The target is a putative integron gene cassette protein from bacteria: MPFAPIDLDAYVELHMQANPDEDPKDLRTRLKEALTARLAGQKCDCGNPIWVVGSASAGHACFTCITLEAAPDDDYEIAGACTDDEL

The starting binder is a nanobody, numbered sequentially along its chain: EVQLVESGGGLVQAGGSLRLSCAASGFTFSLYLMGWYRQAPGKQRVVVASINSEGRTIYSNSVKGRFTISRDNAKNTVYLQMNSLKPEDTAVYYCAKIESLFGGRISIYRFYWGQGTQVTVSS

In silico complex, binder last:
């Protein structure tokens, strides 16, 4: 399974370890906005579901449009956005 | 220390062109995914175009056909050629370096941002 699921608050903690200059309150807000959009069915311009983790930083877009990689390789996705096919 | 310095912004009439440059230092430029992002007042910063180490590009639909991202690895510089500019292109444009932090089975992406350059397109 290409995505590793993670709870939103746990991801904020890990993200802040790698990105200590960011504001965790602002990051949490952007993650919640992206998750809400994903659960409401928002898609990337290319038609793929948005990648909630990357969308908090890069705007609402899919994994491939943000990373230019064909598929994730244990990249994080917020657990509430993961489907059985993505796990 | 990663440094990204954008230049080339300004005021331009609709239909005009601008070329943005981003001078990069503090890392091996040729190995990393680079991108241009923009932030209009009151909105989230969003991807405009990205270019990977192999030269592959992706564009947002709103700029496709009008904007071209390119890189010059010898000069450690990424460019954004913006043609047929529209008032809705008005924003602060940011250069970004994007890296994945690999630790075996788990990746976290880190984004490095420049200070931005203002583009204003008048009608």
């Amino acid at each position: 399974m290409p995505f590793a699921p993670i709870d939103l608050d746990a991801y904020v903690e890990l993200h802040m370890q790698a990105n200590p200059d960011e504001d965790p309150k602002d990051l949490r807000t952007r993650l919640k906005e992206a998750l809400t959009a994903r659960l409401a069915g928002q898609k990337c311009d290319c038609g793929n579901p948005i990648w909630v983790v990357g969308s908090a930083s890069a705007g609402h877009a899919c994994f491939t449009c943000i990373t230019l990689e064909a598929a994730p390789d244990d990249d994080y996705e917020i657990a509430g956005a993961c489907t059985d096919d993505e796990l | 220390e990663v440094q990204l310095v954008e230049s080339g912004g300004g005021l331009v009439q609709a239909g005009g062109s601008l070329r943005l440059s981003c001078a990069a230092s503090g890392f091996t430029f040729s190995l990393y995914l680079m991108g241009w992002y923009r932030q209009a007042p009151g909105k989230q910063r969003v991807v405009v175009a990205s270019i990977n180490s192999e030269g592959r590009t992706i564009y947002s639909n709103s700029v496709k056909g009008r904007f071209t991202i390119s890189r010059d690895n010898a000069k450690n510089t990424v460019y954004l050629q913006m043609n047929s500019l529209k008032p809705e292109d008005t924003a602060v444009y940011y250069c970004a370096k994007i890296e994945s932090l690999f630790g075996g089975r788990i990746s976290i992406y880190r984004f490095y941002w420049g200070q931005g350059t203002q583009v204003t397109v008048s009608s």

The nanobody's CDR1 and CDR2 loops gather around target L68, while its framework meets target A58 and D45. CDR3 spans target N19, W51, I66 and Y76, beside the acidic D74 and D75. The structures and binding effects that follow may be plausible, but all are computed, not measured. Each step mutates the parent sequence, meaning the best design so far.

## Step 1: R105K, S107T, I108L

In CDR3, R105 grazes target D74, S107 grazes D75 and Y76, and I108 rests against H15 and Y76. What do the conservative mutations R105K, S107T and I108L do?

Prediction: Binding is about the same, and the parent sequence stays. T107 gains a backbone hydrogen bond with target D74 while L108 loses H15, so gain and loss may cancel.

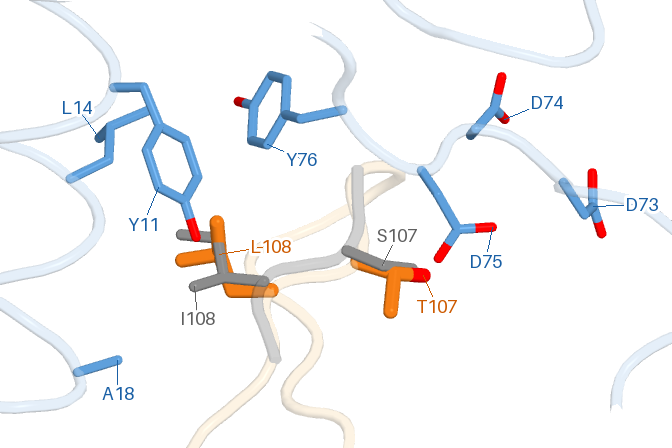
I108L and S107T near target D74, D75 and Y76, with old side chains gray, new ones orange and target residues blue. Each close-up shows one of several predicted models, with close polar atoms joined by dashes; the text goes by what most predictions agree on, which may be fewer bonds.

## Step 2: T57M

T57 in CDR2 only brushes target L68. Does the longer side chain of T57M matter?

Prediction: The calculation is indifferent, so threonine remains. Methionine makes the same marginal contact despite its reach.

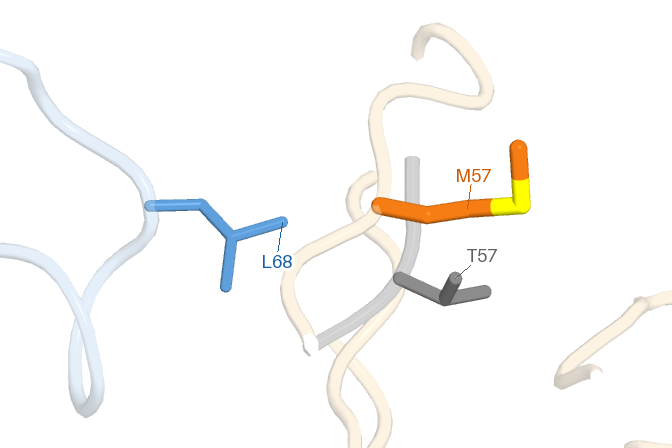
T57M beside target L68.

## Step 3: R110K

R110 in CDR3 lies against target N19. How does R110K, which keeps the positive charge, compare?

Prediction: The two are about level by the score, and arginine stays. Lysine exchanges the N19 contact for a hydrogen bond to the backbone of target A18, apparently an even trade.

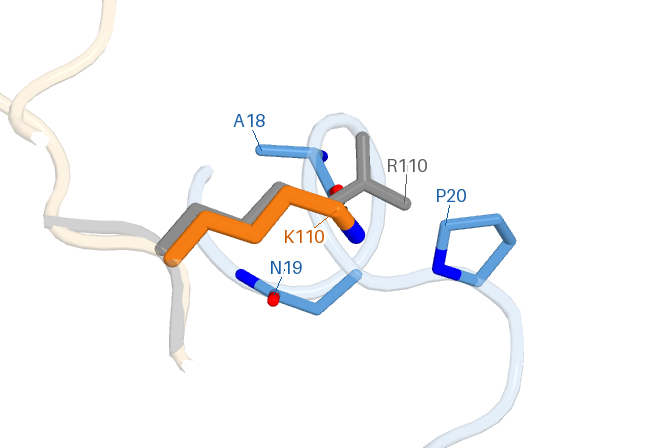
R110K with target A18, N19 and P20.

## Step 4: Y109R

Y109 in CDR3 touches target W51 and T67 and hydrogen-bonds to D75. What happens when Y109R puts a charge here?

Prediction: Expected binding hardly changes, and the mutation is not kept. Arginine retains target W51 and forms salt bridges with E69 and D75, while binder I106 gains contacts. Losing the ring and its T67 contact may offset these gains.

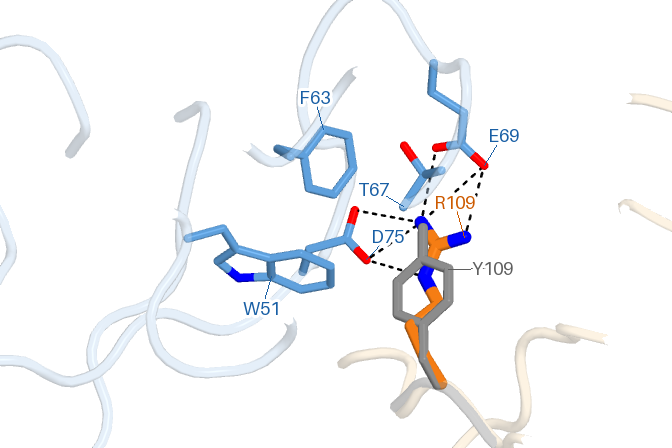
Y109R among target W51, T67, E69 and D75.

## Step 5: R56K, F111W

R56 in CDR2 skims target L68, and F111 in CDR3 sits against S57, A58 and I66. What comes of pairing R56K with F111W?

Prediction: The pair is favored by the calculation and enters the parent sequence. K56 settles against target L68. W111 keeps the old ring's contacts, and both it and binder Y109 gain backbone hydrogen bonds to target N19. The larger ring may seat the loop better, though this step cannot separate the mutations.

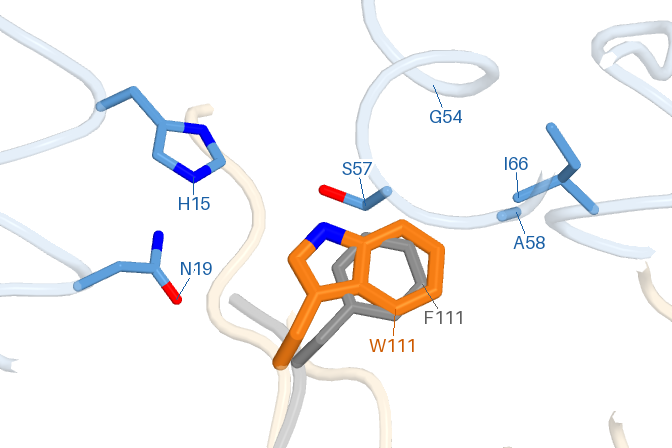
F111W with target N19, S57, A58 and I66.

## Step 6: I58K, I106H, Y109L

I58 in CDR2 covers target T64, C65 and L68. In CDR3, I106 touches target A4 and D74 through Y76, while Y109 meets N19, W51, T67 and D75. How do I58K, I106H and Y109L fare together?

Prediction: The variant is predicted to bind better, and all three carry forward. K58 preserves the packing, H106 adds a backbone hydrogen bond with target D74, and L109 retains only N19 and W51. Polar histidine may suit the acidic surroundings, but no single mutation can take the credit.

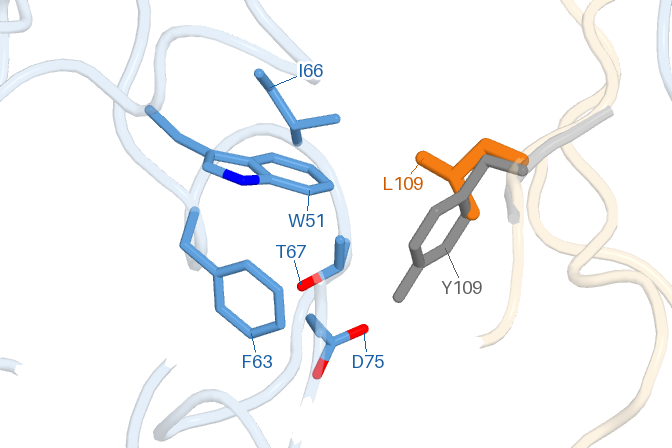
Y109L near target W51, T67 and D75.

## Step 7: T57V, R110F

Binder T57 has little contact with target L68, while R110 now touches A18 and hydrogen-bonds to its backbone. What if T57V and R110F make both positions hydrophobic?

Prediction: The pair is strongly disfavored by the calculation and is dropped. No reliable bound arrangement emerges. Phenylalanine's side chain cannot donate arginine's hydrogen bond, a possible cause, though valine may contribute.

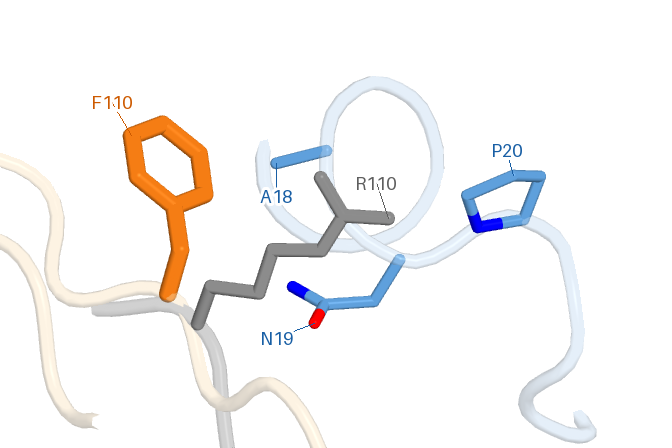
R110F beside target A18, N19 and P20.

## Step 8: H106Y, I108F, W111Q

In CDR3, H106 contacts target D74 and Y76; I108 meets L14, A18 and Y76; and W111 meets N19, S57, A58 and I66. What follows from H106Y, I108F and W111Q?

Prediction: By the score this variant is far inferior, so the parent sequence stands. Its placement on the target is uncertain. Bulkier rings might crowd the loop, or glutamine might fail to replace tryptophan's broad surface.

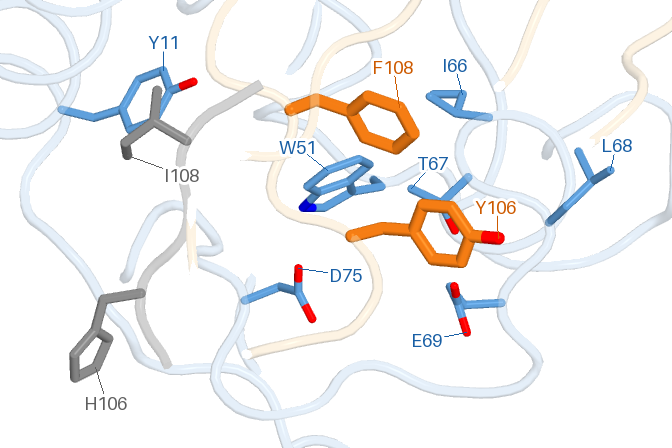
I108F and H106Y, overlaid on the parent's pose, with target Y11, W51, E69 and D75.

## Step 9: K58T, H106I, R110F

Binder K58 lies along target T64, C65 and L68, H106 engages D74 and Y76, and R110 holds A18. How does the combination K58T, H106I and R110F compare?

Prediction: It is predicted to bind far worse and is discarded, with no dependable structure to interpret. R110F is shared with step 7, which makes it a suspect without isolating it.

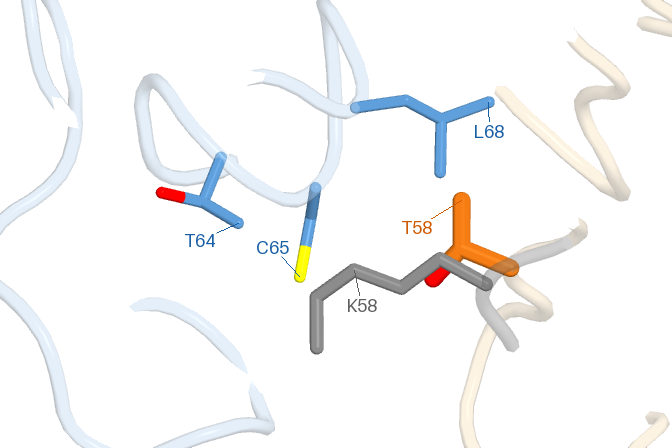
K58T with target T64, C65 and L68.

## Step 10: L109R

Binder L109 rests on target W51, and its backbone hydrogen-bonds to N19. What does L109R do in this parent sequence?

Prediction: The calculation favors arginine, which is kept. It trades those contacts for salt bridges with target E69 and D75, so charge pairing is the likely benefit. Nearby, binder S107 gains a backbone hydrogen bond with target D74. In step 4 arginine only matched tyrosine, but both the residue replaced and the surrounding sequence differ here.

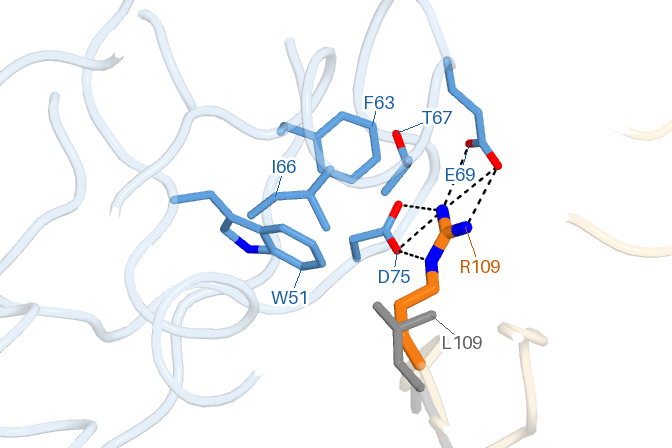
L109R among target W51, E69 and D75.

## Step 11: I51W

I51 in CDR2 scarcely reaches target L68. What is the effect of adding bulk with I51W?

Prediction: The mutant is inferior by the score and is set aside. Tryptophan makes no more of L68, while framework Q44 loses its contact with target R30 and its hydrogen bonds to the S55 and A56 backbone. Despite some new contacts elsewhere, the bulk may leave the nanobody less well seated.

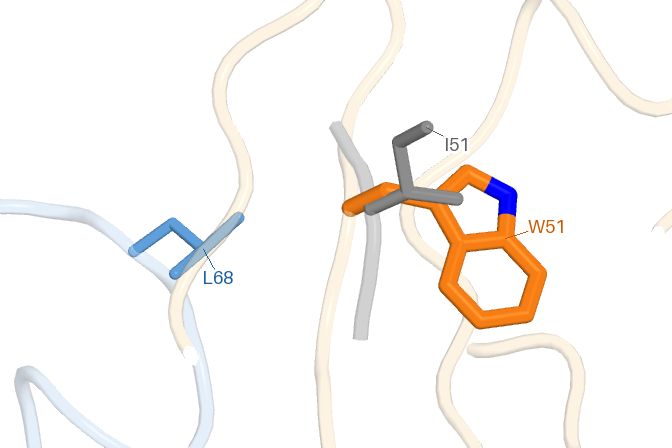
I51W beside target L68.

## Step 12: S107N, R110H, W111F

Binder S107 pairs backbone to backbone with target D74, R110 contacts A18 and N19, and W111 touches S57 and I66. Where do S107N, R110H and W111F lead?

Prediction: Modelled binding is far worse, and none is kept. N107 adds a hydrogen bond to target D75, H110 bonds to N19 instead of A18, and F111 adds A58. Binder Q44 again loses target R30, S55 and A56, which may help outweigh the additions.

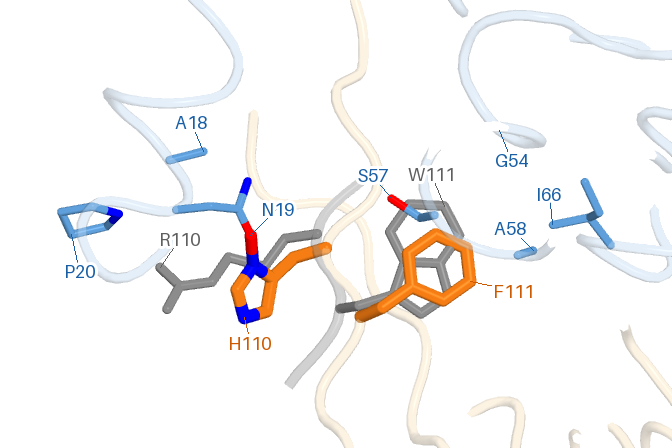
W111F and R110H near target A18, N19, S57 and I66.

## Step 13: R109N

Binder R109 bridges target E69 and D75. How does the shorter, neutral side chain of R109N perform?

Prediction: The calculation heavily disfavors it, so arginine stays. No trustworthy pose is found. Asparagine cannot form the salt bridges and probably lacks the packing surface that tyrosine or leucine offers instead.

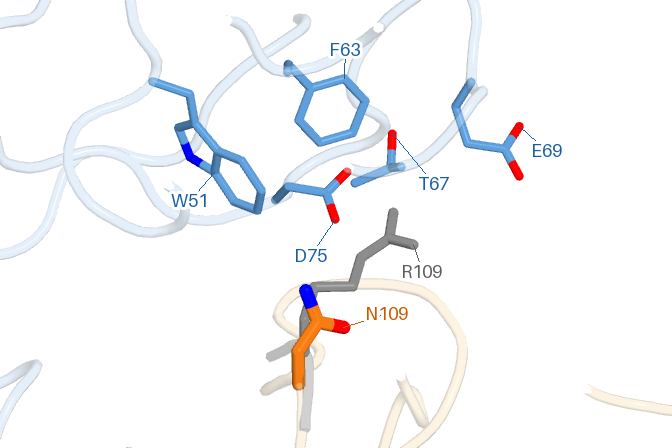
R109N with target W51, E69 and D75.

## Step 14: K58R, H106Q

Binder K58 now touches target L68, while H106 lies against A4, D74 and Y76 and hydrogen-bonds with the latter two. What do K58R and H106Q change?

Prediction: The result is far inferior by the score and is not adopted. R58 adds target C65, but Q106 loses A4 and the hydrogen bonds. Binder S107 and Q44 also lose their bonds to the target backbone, suggesting a wider loosening.

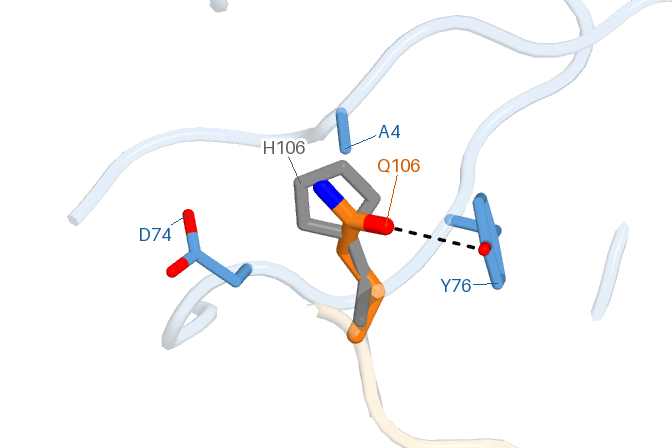
H106Q among target A4, D74 and Y76.

## Step 15: F102R

F102 in CDR3 has no consistent contact with the target. Does F102R make a difference?

Prediction: This mutant is superior by the score and becomes the parent sequence. R102 forms a salt bridge with target D74. The likely gain comes from giving an idle position the reach and charge to engage the acidic patch.

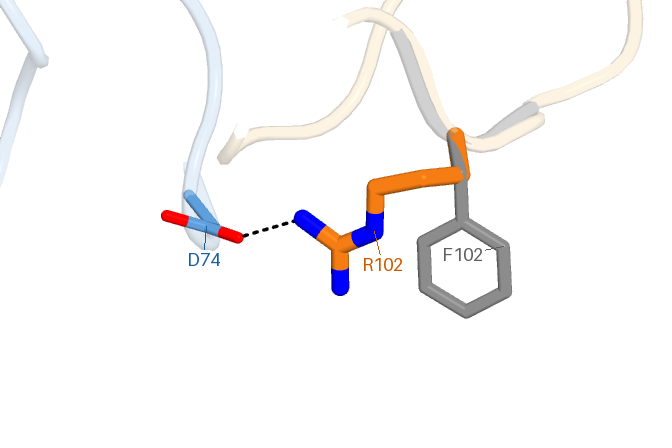
F102R beside target D74.

## Step 16: G103W, R109D

In CDR3, the backbone of G103 hydrogen-bonds to target Y76, while R109 touches T67 and pairs with E69 and D75. What results from G103W with R109D?

Prediction: Far worse binding is predicted, and the parent sequence is retained. The complex cannot be placed with confidence. Aspartate probably repels the target's acids, and tryptophan may not fit where glycine does; either could be responsible.

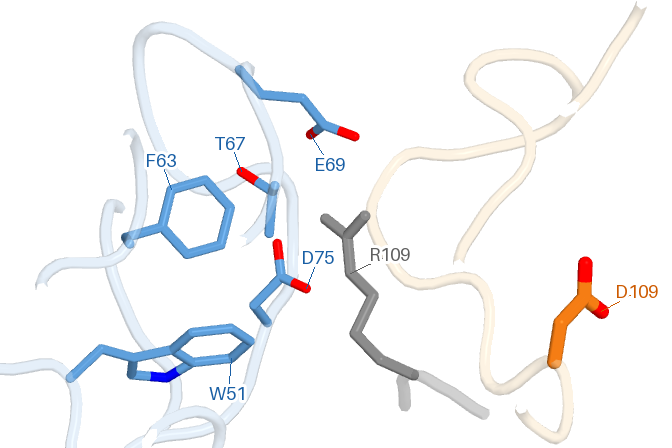
R109D, overlaid on the parent's pose, near target T67, E69 and D75.

## Step 17: N52F, S107N, R110T

N52 in CDR2 leans on target L68, while binder S107 and R110 bond to the backbone of target D74 and A18, respectively. How do N52F, S107N and R110T fare?

Prediction: They are strongly disfavored by the calculation and left behind. The nanobody shifts: F52 has no stable contact, and binder L33 leaves target T67 and L68. New hydrogen bonds from N107 to target D75 and T110 to N19 apparently cannot compensate.

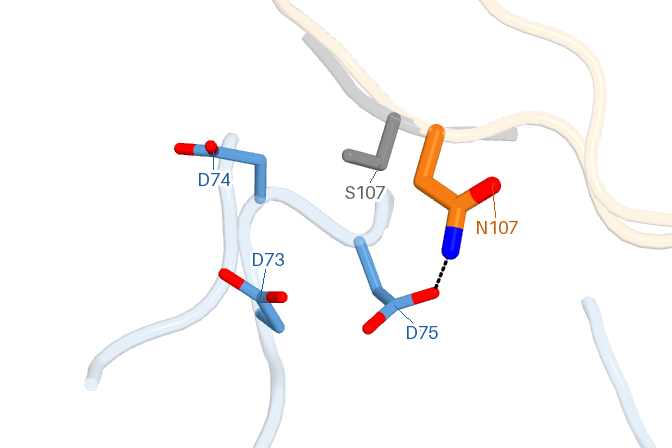
S107N with target D73, D74 and D75.

## Step 18: W111F

Binder W111 touches target S57, and its backbone hydrogen-bonds to N19. What does W111F do on its own?

Prediction: Phenylalanine is predicted to bind worse, so tryptophan stays. F111 adds target A58 and I66 but loses the N19 bond, and binder Q44 moves from target R30, S55 and A56 to H60. Tryptophan may therefore help position both loop and framework.

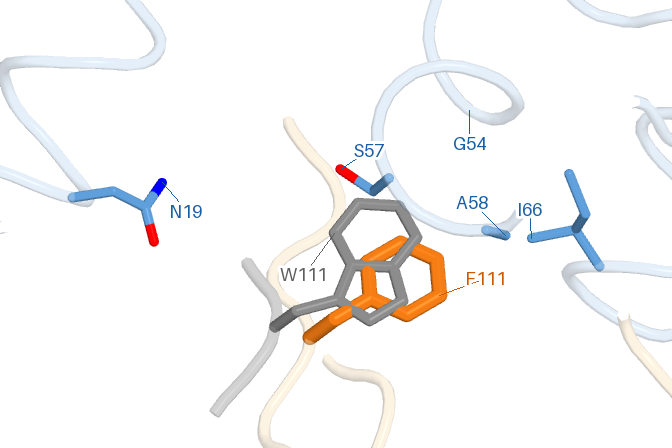
W111F among target N19, S57, A58 and I66.

## What this target wants

The best design overall comes from step 15: EVQLVESGGGLVQAGGSLRLSCAASGFTFSLYLMGWYRQAPGKQRVVVASINSEGKTKYSNSVKGRFTISRDNAKNTVYLQMNSLKPEDTAVYYCAKIESLRGGRHSIRRWYWGQGTQVTVSS

It carries R56K, I58K, F102R, I106H, Y109R and F111W. It is predicted to bind far better than the start, and its interface is modelled with confidence.

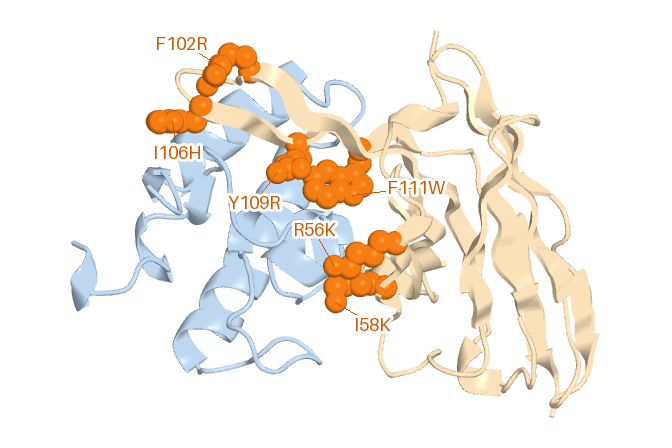
The final complex, target pale blue and binder pale orange, with side chains that differ from the start as orange spheres.

The predictions favor long, positive side chains facing the target's acids: R102 for D74, and R109 for E69 and D75. They also prefer tryptophan to phenylalanine at binder position 111, near target N19 and S57. Single mutations support each choice, although arginine at 109 improves on leucine and only ties with tyrosine in the starting sequence.

Other preferences rest on contacts and combined mutations, so they are less certain. The favored CDR3 has H106 hydrogen-bonding with target D74 and Y76, aliphatic I108 against Y11, L14, H15 and A18, and arginine or perhaps lysine at 110 reaching the A18 backbone. Binder L33, S50, N52 and K58 surround target L68, while framework Q44 bonds to the backbone of target S55 and A56.

The predictions argue against asparagine at binder position 109 and tryptophan at 51 and, more tentatively, against an acid at 109, bulk at 103, or phenylalanine at 52 or 110. They tend to favor new contacts when the nanobody's existing seating on the target is preserved.